# Side-chain choices for a minibinder against a histidine kinase

The binder covered a mostly helical surface of a signal transduction histidine kinase from Eubacteriales, where nonpolar side chains and threonines lay beside an acidic edge and a short loop. All structures were generated by modelling, and their effects on binding were predicted, not measured.

Target sequence: MTFTEKIEDILPEIDIDTGLMYCGDDEELFEEVVGEFIDGEMTASIEENYENENWKNYQIQVHAVKGTSLTIGAKKLHEEAMEIEQSVKKGDVDFAKEHHEAFMSHYKNVLEGLKRCIE

Starting binder sequence: SPADISLVKHYVSFLNKLIGKWEKLLNKKSGDGSKEKSKQILKQSIKEAKDEIIVFKELYKELQ

The 64-residue binder had two helices. The first lay across target Leu29, Glu36, Ala64 and Thr68, while the second ran from the target's Gly24 loop to its Ile60 and His63. Every substitution below refers to the binder.

## 1. Leu42Trp + Ser45Trp

Leu42 rested against target Cys23 and Gly24, and Ser45 hydrogen-bonded to the backbone of target Tyr22. The pair was expected to hurt, so the start remained the running best. Trp42 kept only target Gly24, while Trp45 touched target Met21 and Tyr22 without the bond. Two bulky rings probably fitted poorly so near the target's backbone.

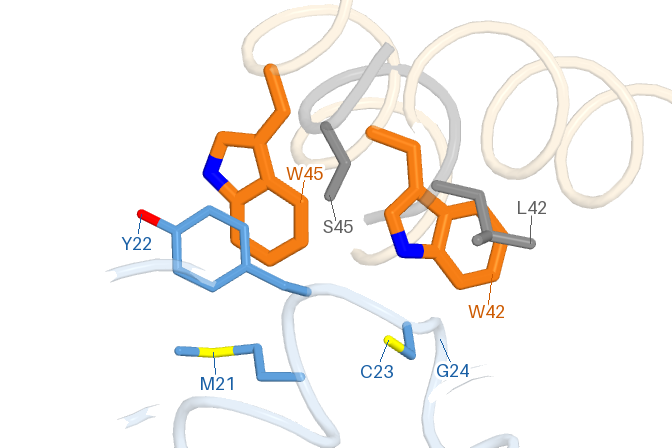
Leu42Trp + Ser45Trp, with old side chains in gray, new ones in orange, and target Met21, Tyr22, Cys23 and Gly24 in blue. Throughout, dashed lines are the polar contacts of just the one model drawn; the text goes by what most predictions agree on, which may be fewer bonds.

## 2. His10Tyr + Tyr60Arg

His10 had no stable partner, whereas Tyr60 lay against target Ile60. This variant was expected to hurt binding. Tyr10 gained a hydrogen bond to the backbone of target Gly40, but Arg60 only grazed target Ile60. The loss of aromatic packing may have outweighed the new bond.

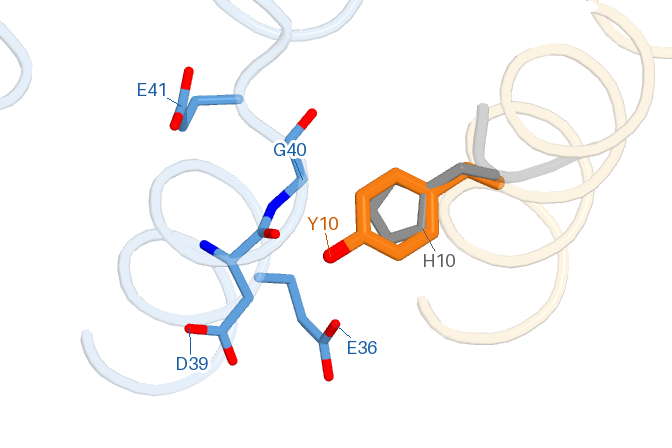
His10Tyr beside target Glu36, Asp39, Gly40 and Glu41.

## 3. Lys21Arg + Leu59Ser

Lys21 touched target Leu29 and formed a salt bridge with target Glu32, while Leu59 leaned on target His63. Together, the substitutions were expected to hurt. Arg21 preserved the bridge, but Ser59 made no lasting contact and binder Leu63 lost target Gln59, suggesting looser packing along the second helix.

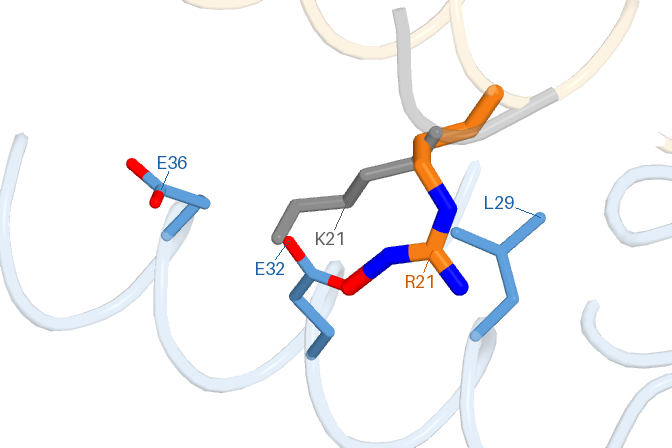
Lys21Arg with target Leu29, Glu32 and Glu36.

## 4. Phe14Trp + Leu63Gln

Phe14 sat against target Glu36, Phe37 and Thr68, and Leu63 against target Lys56, Gln59 and Ile60. The variant was expected to help and became the running best. Trp14 contacted target Glu36, Thr68 and Thr71 and hydrogen-bonded to the Glu36 backbone, while Gln63 kept only target Lys56. Tryptophan has a ring NH that phenylalanine lacks, making it the likelier contributor, though neither substitution was tried alone.

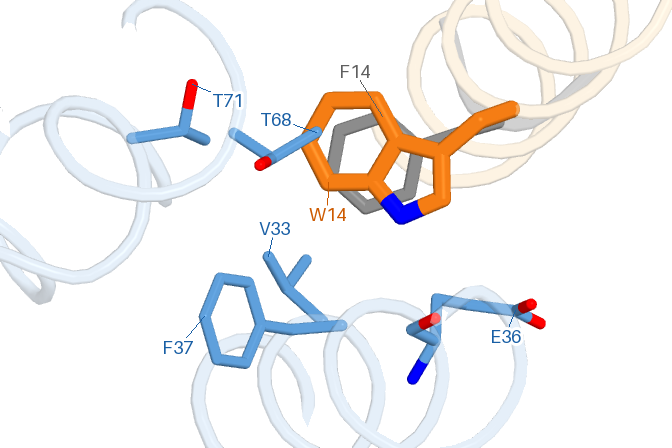
Phe14Trp among target Val33, Glu36, Phe37, Thr68 and Thr71.

## 5. Trp14Phe + Glu52Asp

Trp14 bonded to the backbone of target Glu36, and Glu52 to target His63. Changing both was expected to hurt badly. The binder shifted, and Phe14 lacked both the backbone bond and the contact with target Thr71. Asp52 still bonded to target His63, but its shorter reach may have encouraged the shift.

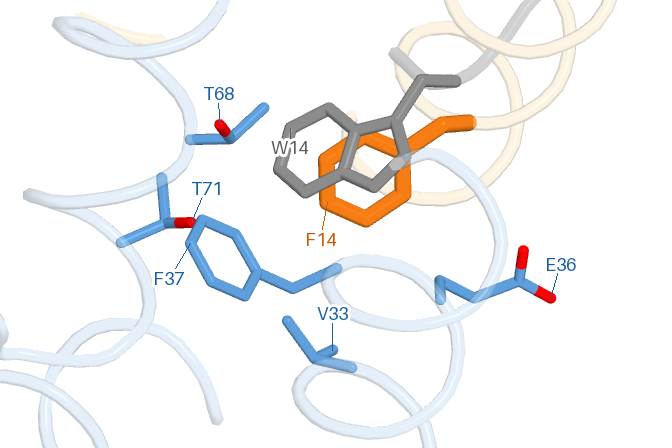
Trp14Phe near target Val33, Glu36, Thr68 and Thr71.

## 6. Asp4Thr + Leu42Thr

Asp4, in a loop, made a backbone hydrogen bond with target Asn57, and Leu42 covered target Cys23 and Gly24. These substitutions were expected to hurt greatly. Thr4 still bonded to target Asn57, but Thr42 lost both partners and binder Trp14 lost its hydrogen bond. Threonine may have been too short at position 42, and it also favors helices less than leucine does.

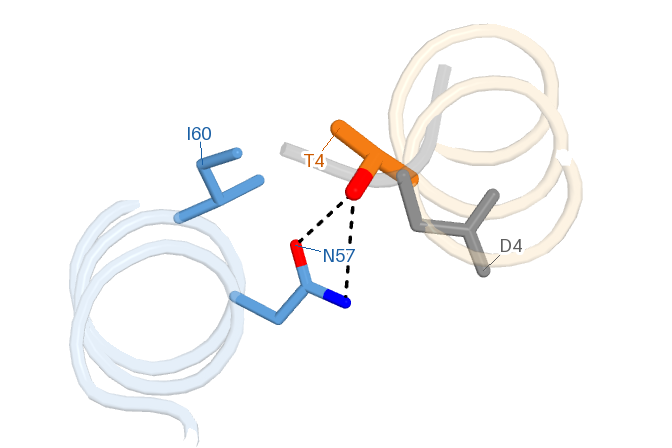
Asp4Thr beside target Asn57 and Ile60.

## 7. Lys21Asn + Leu59Gly

In the running best, Lys21 formed salt bridges with target Glu32 and Glu36, while Leu59 only brushed target His63. The combination was expected to hurt severely. Asn21 retained just target Leu29, and Gly59 had no partner. Removing a positive charge from the acidic edge probably mattered, and flexible glycine may have destabilized the second helix.

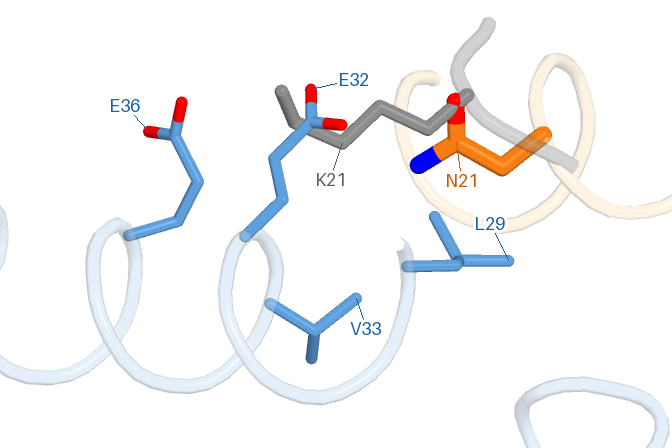
Lys21Asn with target Leu29, Glu32, Val33 and Glu36.

## 8. Tyr11Trp + Glu52Lys

Tyr11 lay over target His63, Ala64 and Thr68, and Glu52 hydrogen-bonded to that same histidine. This variant was expected to hurt by a wide margin. The binder could not be placed reliably, so no contacts explained the result. A larger ring and a reversed charge near the same target residue were both plausible causes.

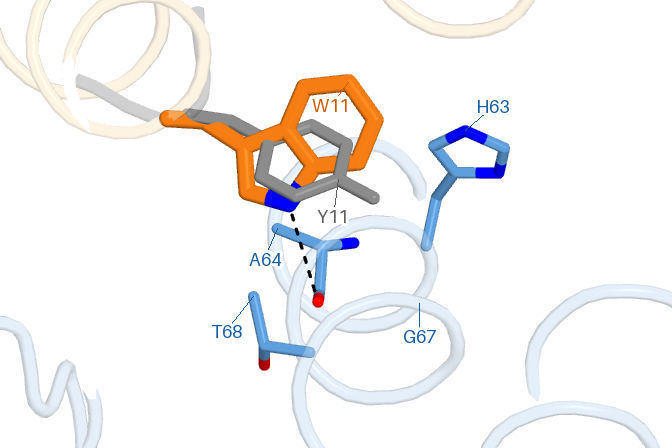
Tyr11Trp near target His63, Ala64, Gly67 and Thr68.

## 9. Ser1Gly + Tyr11Met

Ser1 skimmed target Asn54 and Lys56, while Tyr11 covered target His63, Ala64 and Thr68. Replacing them was expected to hurt considerably. Gly1 made no stable contact, and Met11 touched target Met42 and Ala64, abandoning the tyrosine's other partners. A flexible chain probably covered this patch less well than a flat ring.

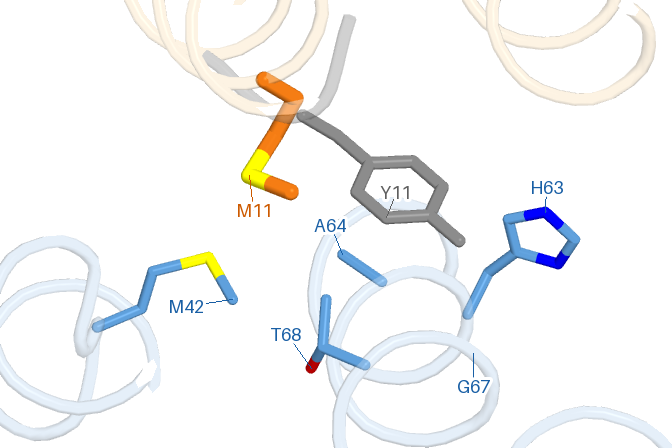
Tyr11Met among target Met42, His63, Ala64 and Thr68.

## 10. Tyr11Ile + Trp22Met

Tyr11 occupied the patch around target Ala64. Trp22 touched target Tyr22, Leu29 and Thr71 and bonded to that tyrosine's backbone. The pair was expected to hurt substantially. Ile11 kept only target Ala64, and Met22 made glancing contacts with no hydrogen bond. Two aromatic anchors appeared to be lost at once, so their costs could not be separated.

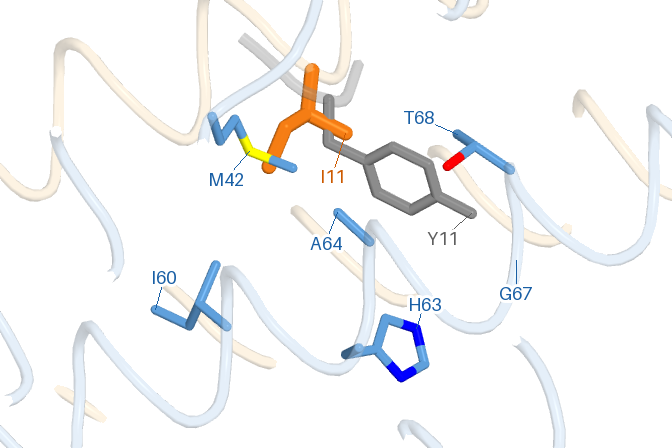
Tyr11Ile with target Met42, Ile60, His63, Ala64 and Thr68.

## 11. Lys29Tyr + Gln63Leu

Lys29 had no regular partner, and Gln63 touched only target Lys56. Expected to help, this variant became the running best. Tyr29 hydrogen-bonded to target Asp26. The restored Leu63 regained target Gln59 and Ile60 and made a backbone hydrogen bond with target Lys56. The added polar contact, the broader nonpolar packing or both could have accounted for the gain.

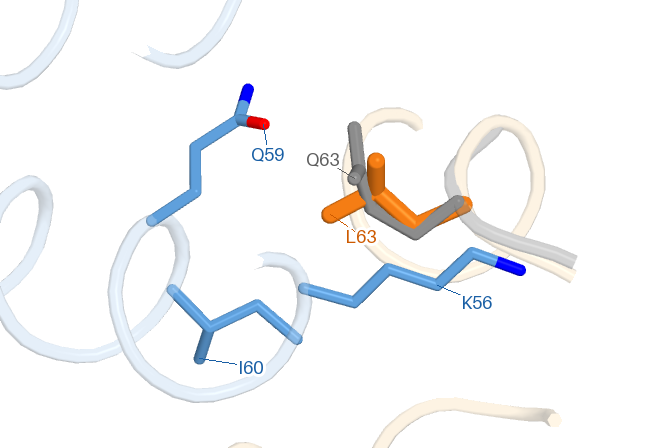
Gln63Leu beside target Lys56, Gln59 and Ile60.

## 12. Leu18Lys + Glu48Asp

Leu18 nestled against target Val33 and Glu36, while Glu48 scarcely reached target Tyr22. The change was expected to hurt sharply. Lys18 left both partners and merely grazed target Gly67 and Thr71, and Asp48 made no lasting contact. Placing a charge in the nonpolar middle of the interface was the likelier problem, since lysine prefers to stay hydrated.

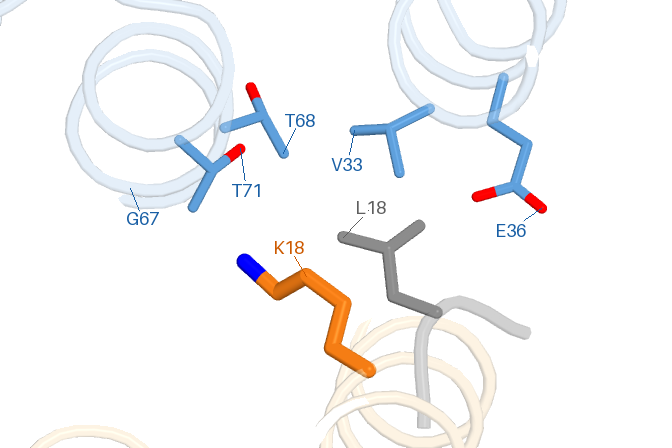
Leu18Lys among target Val33, Glu36, Gly67 and Thr71.

## 13. Tyr11Gln + Lys21Tyr

Tyr11 rested on target Ala64 and Thr68, and Lys21 paired with target Glu32 and Glu36. This combination was expected to hurt a great deal. The binder moved, with Gln11 making only faint contacts. Tyr21 touched target Leu29 and hydrogen-bonded to target Glu32, probably a poor exchange for two salt bridges.

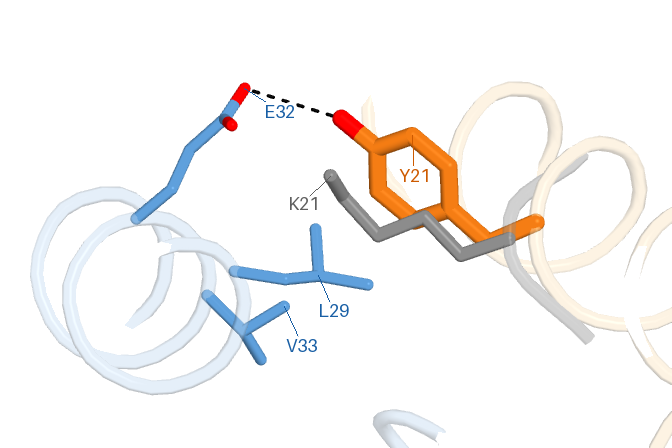
Lys21Tyr near target Leu29, Glu32 and Val33, with the old binder laid onto the new pose.

## 14. Tyr11Ser + Lys21Arg

Tyr11 again started on target Ala64 and Thr68, with Lys21 bridging the two target glutamates. The variant was expected to hurt heavily, and modelling gave no dependable arrangement from which to read contacts. Because arginine kept the positive charge, suspicion fell more on the small serine, although the earlier variant containing Arg21 had also fared worse.

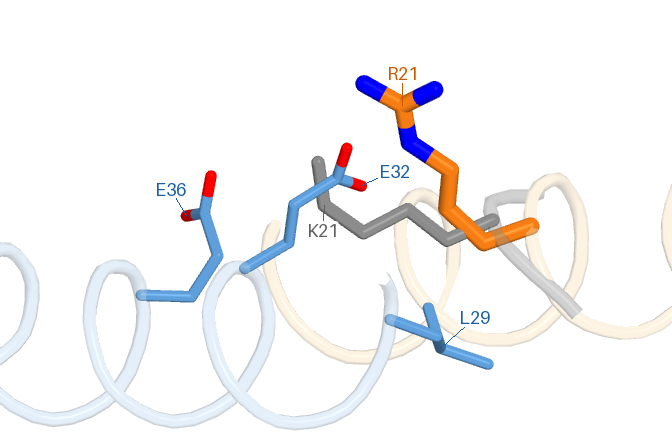
Lys21Arg beside target Leu29, Glu32 and Glu36.

## 15. Ile41Gln + Glu58Gln

Ile41 touched target Met21, and Glu58 had no consistent partner. The substitutions were expected to help, and both entered the running best. Gln41 reached target Gly24 as well as Met21, and binder Trp14 gained target Phe37. A longer, polar side chain may have suited the loop's edge. Gln58 still had no partner, so contacts did not explain any contribution from it.

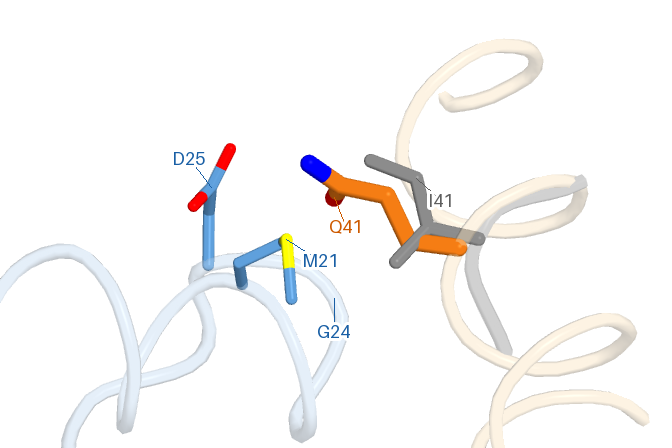
Ile41Gln with target Met21, Gly24 and Asp25.

## 16. Trp14Phe + Trp22Met

Trp14 and Trp22 hydrogen-bonded to the target backbone at Glu36 and Tyr22 respectively, and both touched target Thr71. Exchanging them was expected to hurt. Phe14 kept only target Glu36 and Thr68, while Met22 hardly reached target Tyr22 and Leu29. Losing both bonds and some packing probably outweighed gains elsewhere, including a salt bridge from binder Lys17 to target Glu36.

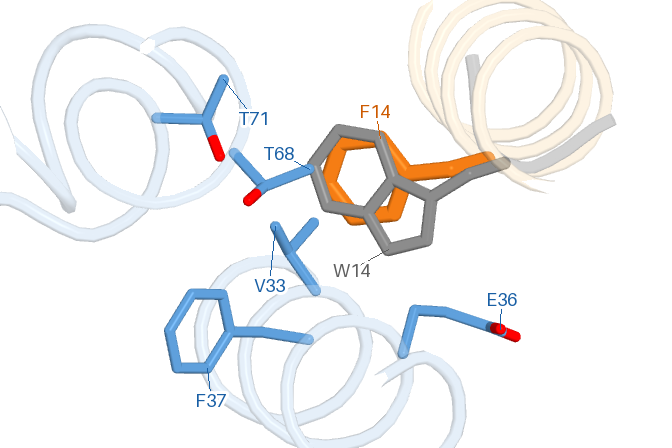
Trp14Phe among target Glu36, Phe37, Thr68 and Thr71.

## 17. Glu48Lys + Leu63Val

Glu48 lightly brushed target Tyr22, and Leu63 lay against target Lys56, Gln59 and Ile60. The pair was expected to make little difference, and the running best stayed unchanged. Lys48 remained peripheral, and Val63 kept only target Ile60. New contacts from binder Ala3 and Gln64 to target Lys56 may have compensated.

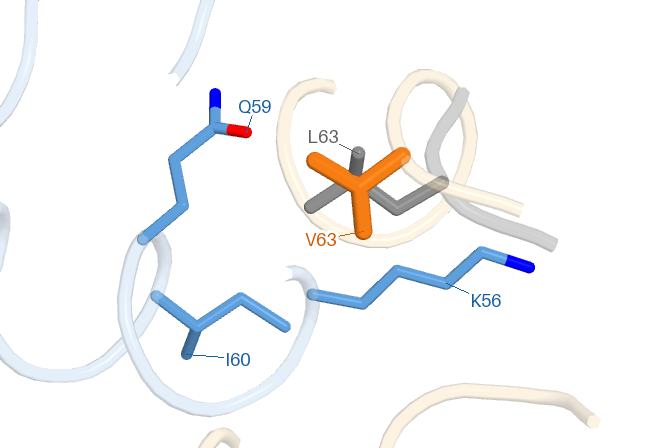
Leu63Val beside target Lys56, Gln59 and Ile60.

## What the target wants from a binder

The best design overall was variant 15, which carried Phe14Trp + Lys29Tyr + Ile41Gln + Glu58Gln relative to the start. It was predicted to bind far better than the start, with a confidently modelled interface.

Final binder sequence: SPADISLVKHYVSWLNKLIGKWEKLLNKYSGDGSKEKSKQQLKQSIKEAKDEIIVFKQLYKELQ

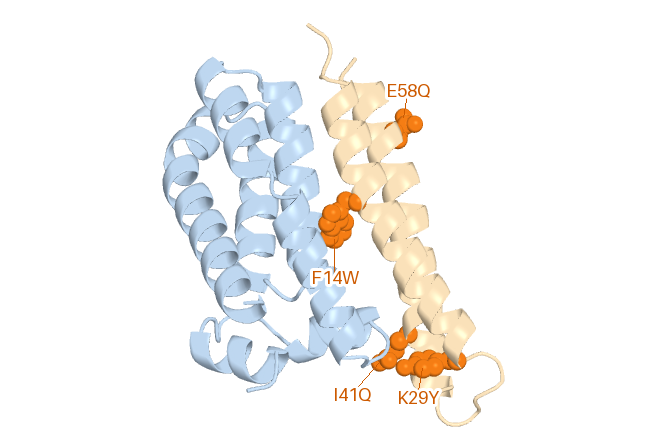
The final complex, with the target in pale blue, the binder in pale orange and side chains that differ from the start as orange spheres.

On the binder's first helix, the predictions favored tryptophans at 14 and 22, each combining broad packing with a hydrogen bond to the target backbone. They also favored Tyr11 over target Ala64 and Thr68, nonpolar Leu18 against target Val33, and positive Lys21 between target Glu32 and Glu36. Binder Tyr29 extended the interface to target Asp26.

On the second helix, they favored Gln41, Leu42 and a small, hydrogen-bonding Ser45 near the target's Gly24 loop, with Glu52 and Leu59 against target His63. Binder Phe56, never varied, covered target Ile60 and His63. Positions 48 and 63 seemed more tolerant, though leucine gave the broadest packing at 63.

Because substitutions came in pairs, these individual preferences remained inferences. Taken together, the predictions argued against replacing Tyr11 or either tryptophan, putting a charge at 18, removing the charge at 21, crowding 42 and 45 with large rings, or shrinking Leu42 or Leu59.